# Mutating a minibinder against 5-formyltetrahydrofolate cyclo-ligase

The starting design is a helical minibinder of 94 residues with no reliably predicted position on its target, 5-formyltetrahydrofolate cyclo-ligase from Carnobacteriaceae. All structures here are computed, and each effect is judged from the modelled interface rather than measured.

Target sequence: MTKQEIRKQTIERLKELTGKQKKEQEAAILARLFQTVEWKEAKIIATTMAQEMELNTRPIIEKAWEEGKQVVLPRAKKNRIMDFVRYTSETPMETSTFGLSEPAAALPAIPKADIDMVIVPGLAFSEKGYRVGFGGGYYDRFLADYTGNTVSLVFNEQKIPSFEIESFDIPIGLLITVNETKQTI

Starting binder sequence: MSELARKYAEIVEIIEQQLDVLRHDPADYEKIGHLQRKLNHRVLRAGPPRSEAEARHRAAAREFKEAIRRRRPVEERIRLGEELRAEARAVLAE

Predicted complex (target, then binder):
């Protein structure tokens, strides 16, 4: 299957994920995340502001704050460059050119080297940790020289069989699903 | 070979690959990053250390990780990688 076919099929499967089933999967996935050594040892965690079909990341943010961790959120820049900015209840937010909520442009970025763990979004994931994204390439570019931990949170509907990958594709190191925490690399 | 021995043999191999990159192409942070992510996950995924040797190995891995993240002088990164390899081999020994 092509990446385009994978996107279409996965979106259709996600639309069938009901509110109760979605919440049950989220609870299981988040419980596993919070038990990982990667989570327990991280001081600065990069995550996202979830969109409608995505796993709700608000509980991740709140848990991180409760534990005294810093949360950083992505901000898109020119040329597929992405940086991350500290997110607190007082962080001014703006709407990106893609219509997504992001930290205000004037705020300072957190150095890539300081981020302990990146929760990497995607549409579909193989068991080997390769993902099909929505096509912007921002995480691919960011992860190219990122040396910290990478984690993806994966609904059952987002699991796919192996697909054709490029030599420059970067696998996500840890996949967390309802049933397991899978180290891919 | 035991599961523990297989795990630490793999860890040593990843460290050796990282040392090779550091010695021959220390600017290739795409490959360094890939190898470092593999190493971090294997060391962190072990659960609590089962011995003082494992505890020392994790401490060495944390120091090596920091040196890689901060892009410390290449000689320091190599030295710390060699120390990390020695600690991993100590786990294999007992």
């Amino acid at each position: 299957m092509t990446k385009q076919e994978i996107r279409k099929q996965t979106i259709e499967r996600l639309k069938e994920l009901t509110g109760k089933q979605k919440k049950e999967q989220e609870a299981a996935i988040l419980a596993r995340l919070f038990q990982t050594v990667e989570w327990k040892e991280a001081k600065i965690i990069a995550t996202t502001m979830a969109q409608e079909m995505e796993l709700n990341t608000r509980p991740i943010i709140e848990k991180a704050w409760e534990e005294g961790k810093q949360v950083v959120l992505p901000r898109a820049k020119k040329n597929r460059i992405m940086d991350f900015v500290r997110y607190t209840s007082e962080t001014p937010m703006e709407t990106s050119t893609f219509g997504l909520s992001e930290p205000a442009a004037a705020l300072p970025a957190i150095p890539k080297a300081d981020i302990d763990m990146v929760i990497v979004p995607g549409l579909a994931f193989s068991e080997k940790g390769y993902r099909v994204g929505f096509g912007g390439g921002y995480y691919d570019r960011f992860l190219a020289d990122y040396t910290g931990n990478t984690v993806s949170l994966v609904f059952n509907e987002q699991k796919i069989p192996s697909f054709e990958i490029e030599s420059f594709d970067i696998p996500i190191g840890l996949l967390i699903t309802v049933n397991e925490t899978k180290q891919t690399i | 070979m035991s599961e523990l021995a297989r795990k630490y043999a793999e860890i040593v191999e990843i460290i050796e690959q990282q040392l090779d990159v550091l010695r021959h192409d220390p600017a290739d942070y795409e490959k360094i990053g890939h190898l470092q992510r593999k190493l971090n996950h294997r060391v962190l995924r072990a659960g609590p250390p089962r011995s003082e040797a494992e505890a020392r190995h994790r401490a060495a891995a944390r120091e090596f990780k920091e040196a890689i993240r901060r892009r410390r002088p290449v000689e320091e990164r190599i030295r710390l990688g060699e120390e990390l390899r020695a600690e991993a081999r100590a786990v294999l020994a007992e």

Each variant carries one mutation in the binder and is compared with the parent, the best design up to that point.

## H41->R

What happens when H41, in helix 2, becomes arginine? Predicted affinity falls. A compact ring gives way to a long, positively charged side chain, but neither design has a dependable placement, so contacts cannot explain the loss.

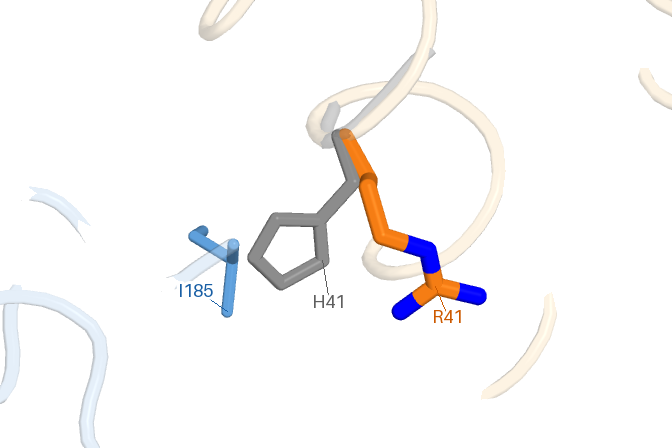
H41->R near target I185, with the old binder overlaid on the new pose; the old side chain is gray, the new one orange and target residues blue. Only one of the repeated predictions is pictured each time, with dashes for its possible hydrogen bonds; a bond that most other predictions lack is treated as absent in the text.

## R70->I

How does isoleucine fare in place of R70, in helix 3? This mutation is expected to reduce affinity. It trades a positive charge for a branched hydrocarbon. With the binder's position uncertain before and after, the cause stays open.

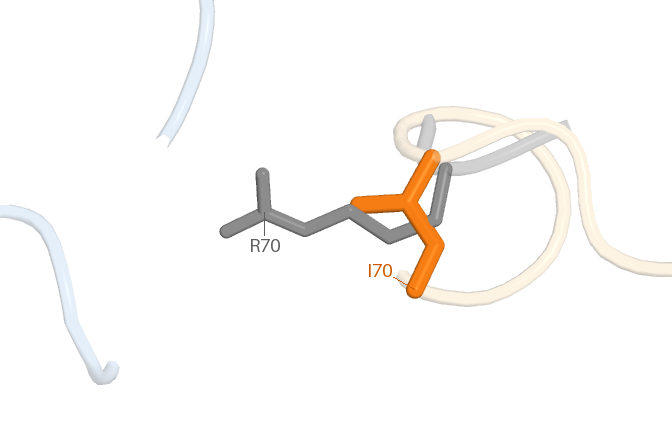
R70->I, with the old binder overlaid on the new pose and no target residue near enough to draw.

## E30->D

What if E30, in helix 2, is shortened to aspartate? Predicted binding is weaker. The negative charge remains, so reach or aspartate's poorer fit to helices may matter, though neither model settles on a binding site.

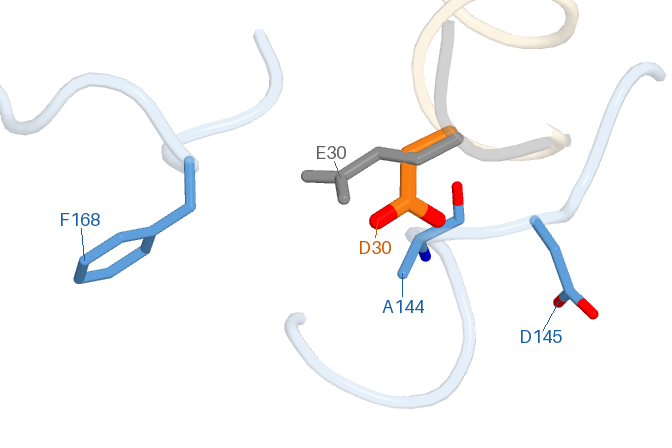
E30->D beside target A144, D145 and F168.

## Y29->M

What does methionine do in place of Y29, in helix 2? Predicted affinity drops. A flexible chain replaces the aromatic ring and its hydroxyl, but there are no trustworthy contacts to compare.

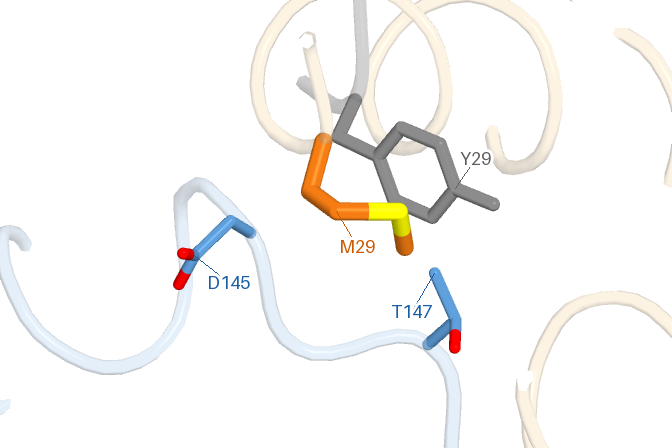
Y29->M with target D145 and T147.

## Y29->Q

And if Y29 becomes glutamine? The variant is predicted to bind more weakly, and its placement remains unresolved. Both a polar and a nonpolar replacement fall short, which suggests that the ring is useful.

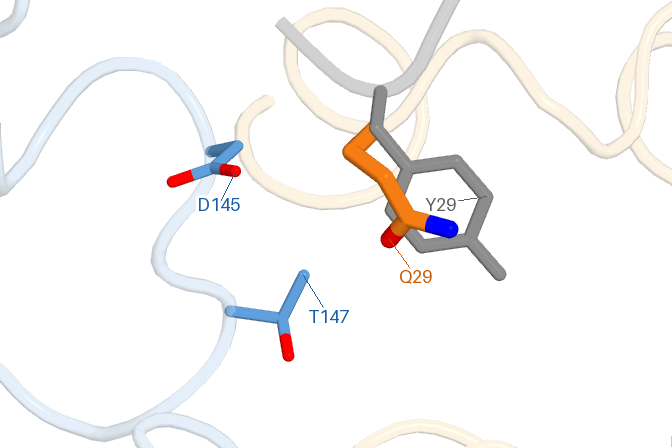
Y29->Q with target D145 and T147.

## R69->L

What follows when R69, in helix 3, becomes leucine? Predicted affinity rises sharply. The binder now takes up a well-defined position, with L69 resting against target A113 and G148. A compact nonpolar side chain plausibly suits these small residues in this setting, although the parent offers no reliable arginine contacts for comparison. This variant becomes the parent.

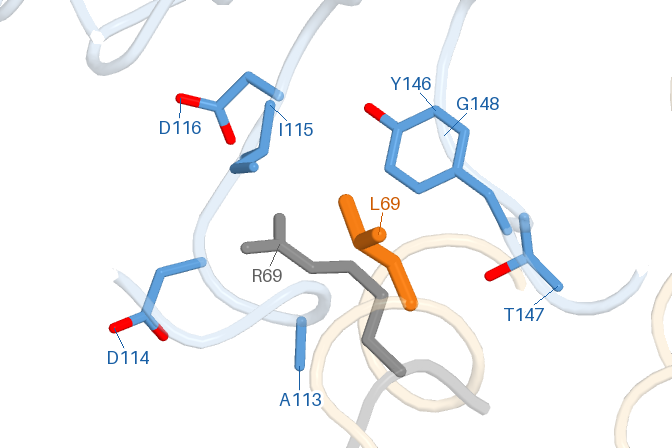
R69->L among target A113, D114, D116, T147 and G148.

## R37->G

What is the effect of glycine at R37, in helix 2? Predicted binding is far weaker. In the parent, R37 lies against target I170; without that side chain, the binder has no clear placement. The long hydrocarbon stem of arginine can cover a nonpolar residue, and glycine probably both removes this cover and loosens the helix.

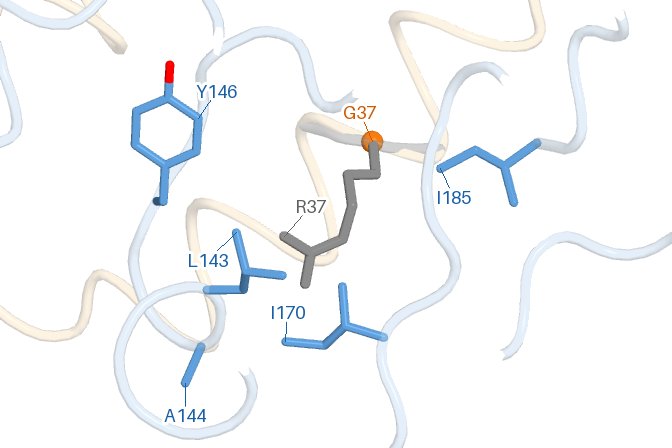
R37->G overlaid on the parent's pose, with target L143, A144, Y146, I170 and I185.

## Y29->M alongside L69

How does methionine at position 29 behave now that the parent carries L69? It is again expected to reduce affinity. Y29 packs against target D145 and T147, whereas M29 only grazes these and A144. A broad, rigid ring seems to cover this target loop better than a slender chain does.

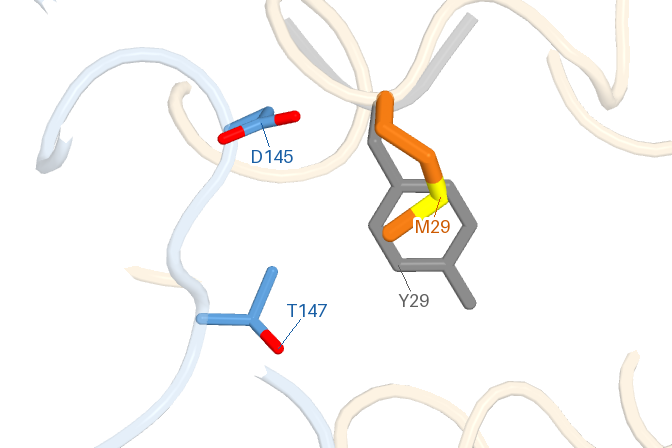
Y29->M next to target D145 and T147.

## R71->E

What comes of reversing the charge at R71, in a binder loop, with glutamate? Predicted affinity falls steeply. R71 forms a salt bridge with target D145 and hydrogen-bonds to its backbone, while the variant cannot be placed reliably. Glutamate can supply neither interaction and would probably be repelled by the aspartate.

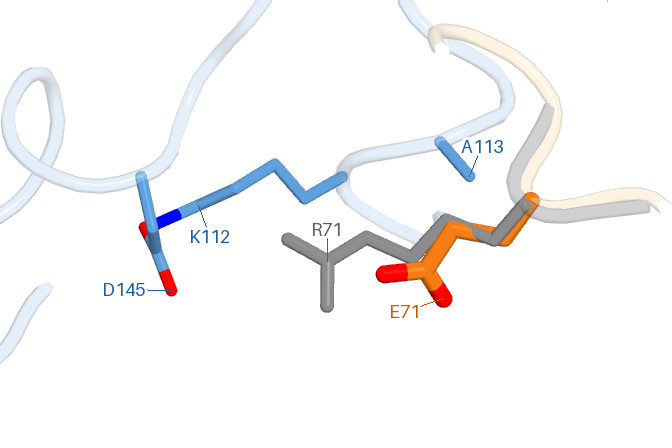
R71->E overlaid on the parent's pose, with target K112, A113 and D145.

## Y29->N

How does asparagine compare with Y29? Binding is predicted to be weaker. N29 still meets target D145 but loses the tyrosine's contact with T147. The small amide is apparently too short to span both.

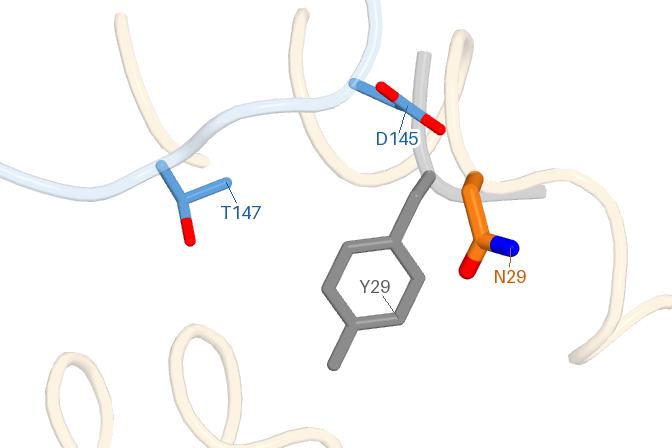
Y29->N beside target D145 and T147.

## Y29->A

What if Y29 becomes alanine? This is expected to reduce affinity greatly. The ring that lay across target D145 and T147 is gone, and the binder loses its defined position. Methionine and asparagine keep some contact and cost less, so a methyl group likely offers too little surface.

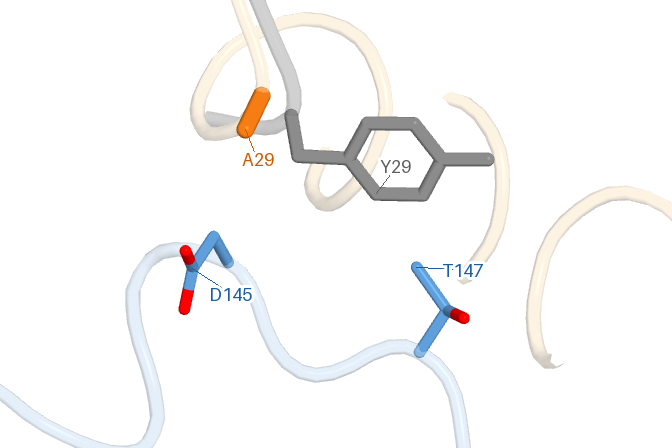
Y29->A with target D145 and T147.

## R45->Y

What does tyrosine do in place of R45, in a binder loop? Predicted affinity falls. Both side chains lean on Q183, in a target strand, so that contact does not explain the difference. Losing arginine's charge or flexibility may contribute.

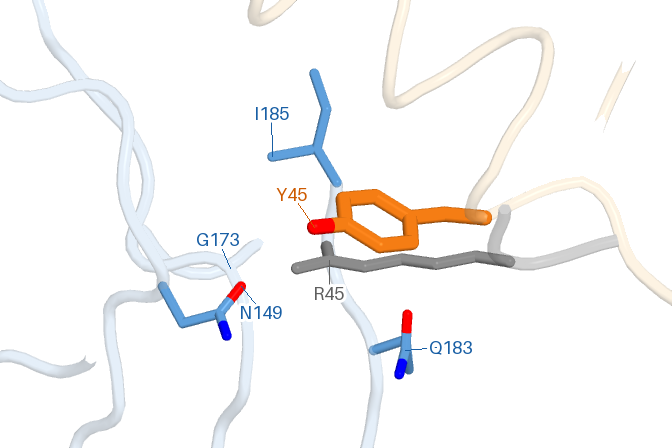
R45->Y near target N149, G173, Q183 and I185.

## A61->G

What happens when A61, in helix 3, becomes glycine? The mutation is expected to enhance affinity. Neither residue has a lasting contact with the target, yet the interface shifts elsewhere. Binder Q36 now packs against target T147, while binder R37 and N40 hydrogen-bond to the backbone of target L143 and T147, respectively. Binder K65 loses its hydrogen bond to target N149, and binder L69 leaves target G148.

The effect appears indirect: removing the methyl group may let the helices settle differently, presenting helix 2 more favorably. The new parent carries G61 and L69.

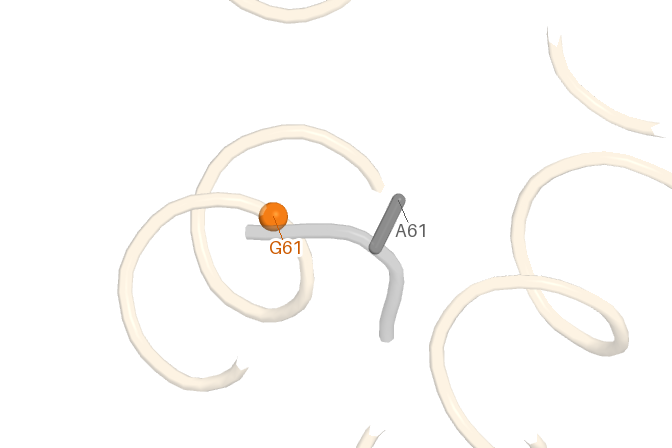
A61->G, with no target residue near enough to draw.

## E30->V

How does valine fare at E30? Predicted binding is much weaker. E30 rests on target A144, while V30 merely brushes A144, F168 and I170. Elsewhere, binder H34 and K38 gain contact with target I185, and binder R37 with target T147. Binder Y29, H41 and R45, however, lose their packing against target T147, Q183 and L174, respectively. The short, branched side chain may nudge helix 2 into a poorer fit.

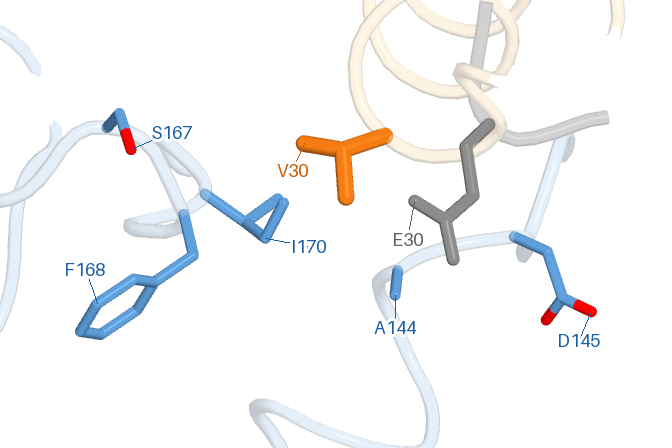
E30->V among target A144, D145, S167, F168 and I170.

## E75->A

What if E75, in helix 4, becomes alanine? Predicted affinity drops sharply. E75 makes no consistent contact with the target, yet the variant's placement becomes uncertain. Interface contacts do not account for this; the glutamate may help hold the binder's own fold in shape.

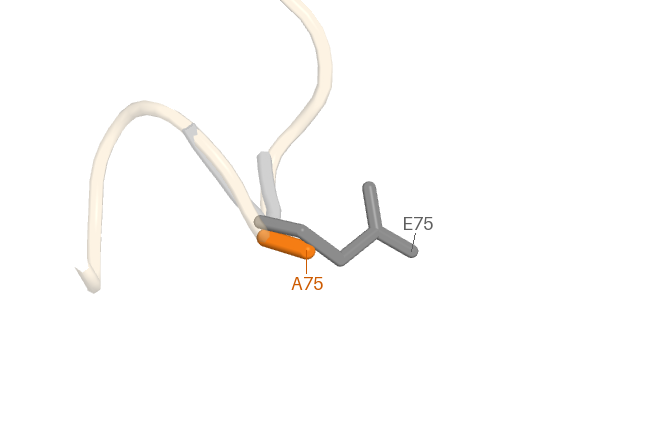
E75->A overlaid on the parent's pose, with no target residue near enough to draw.

## E30->N

What does asparagine do in place of E30? A large fall in affinity is predicted. The parent's glutamate sits against target A144, whereas the variant has no dependable binding position. Aspartate, valine and asparagine are all shorter than glutamate and less suited to helices, so charge alone is unlikely to explain the preference.

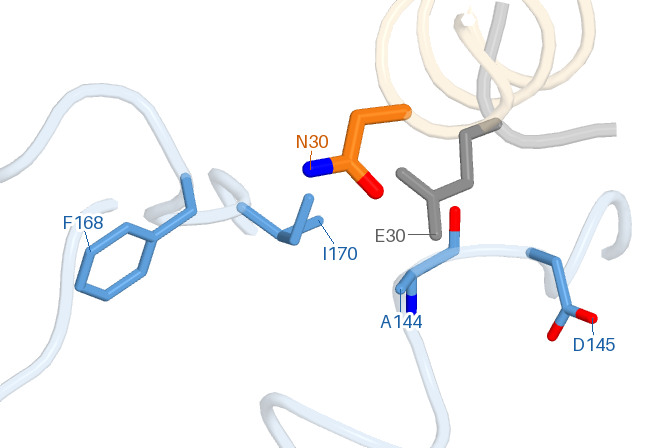
E30->N near target A144, D145, F168 and I170.

## G33->N

What follows when G33, in helix 2, becomes asparagine? The variant is predicted to bind far more weakly. G33 only skims target Y146 and T147, while N33 packs against T147 and hydrogen-bonds to the backbone of target A144. Binder R37 and L44 also gain contact with target T147 and E41, respectively.

Meanwhile, binder Y29 comes away from target D145 and T147, and binder E30 from target A144. The added side chain probably acts as a wedge where glycine allows a close approach.

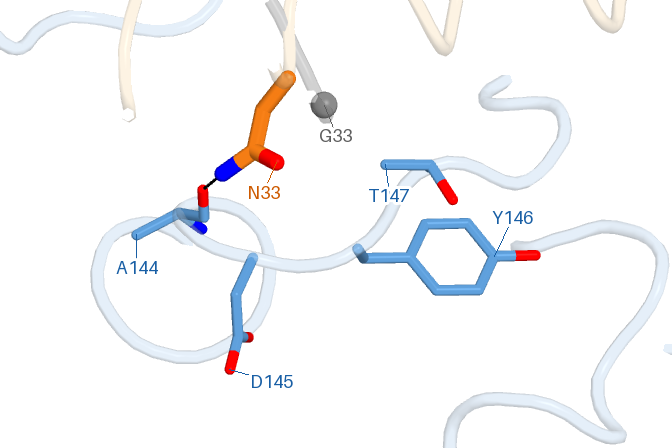
G33->N beside target A144, D145, Y146 and T147.

## L69->R

What happens when L69 returns to arginine, with G61 in place? Predicted binding is far stronger. L69 simply rests against target A113, whereas R69 hydrogen-bonds to that residue's backbone and forms a salt bridge with target D116. Binder R70 gains a salt bridge with target D114, and binder K38 packs against target I185. In exchange, binder R45 loses its salt bridge with target E38 and its contact with L174, and binder R62 loses its salt bridge with target E41.

Arginine suits this acidic loop, but the starting design also has R69 and lacks a clear placement. It seems that R69 can use these partners only once G61 is present. The mutation is kept.

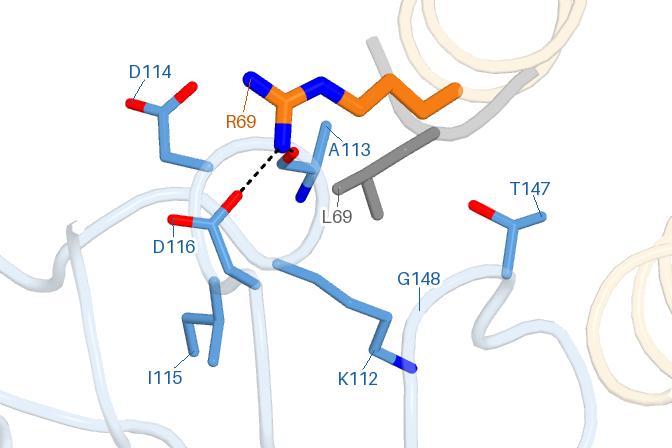
L69->R among target A113, D114, D116, T147 and G148.

## The resulting design

The best design overall is: MSELARKYAEIVEIIEQQLDVLRHDPADYEKIGHLQRKLNHRVLRAGPPRSEAEARHRAAGREFKEAIRRRRPVEERIRLGEELRAEARAVLAE

Because position 69 reverts, it differs from the start only by A61->G. Even so, its predicted binding is far stronger and its interface is modelled with confidence. Leucine is favored at position 69 alongside A61, and arginine alongside G61, so a preference found in one parent is worth testing again in another.

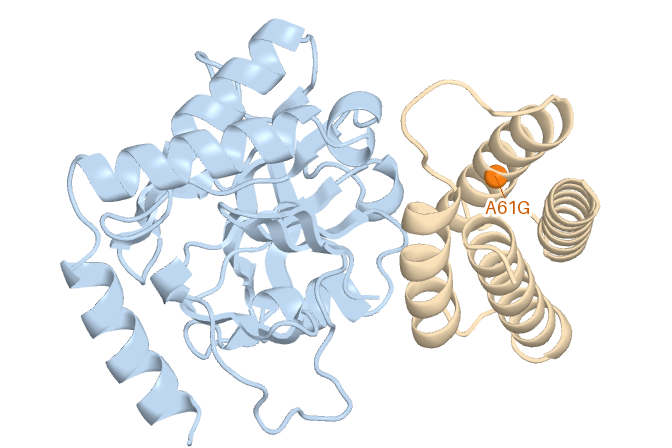
The whole complex, with the target pale blue, the binder pale orange and orange spheres marking the change from the start, A61->G.

## What this target wants from a binder

The predictions favor a helix lying close along the target from L143 to N149. On the binder, that calls for an aromatic ring at Y29, glutamate at position 30 and glycine at 33. Long R37 and polar N40 donate hydrogen bonds to the target backbone, while binder Q36 and I68 pack against target T147. Nearby, binder H41 hydrogen-bonds to target E38 and nestles against N149, G173, Q183 and I185. Binder K38 and R42 also engage target I185, and nonpolar binder L44 covers target V37.

The models also favor positive charge at binder R69, R70 and R71, which pair with target D116, D114 and D145, respectively. Away from the interface, they prefer glycine at binder position 61 and glutamate at 75.

Predicted affinity suffers when binder positions 29, 30 or 37 are made smaller, when position 33 is enlarged, or when the charge at 71 is reversed. H41->R, R45->Y and R70->I are also disfavored in the parents where they are tried. A new contact is best weighed against the ones it displaces.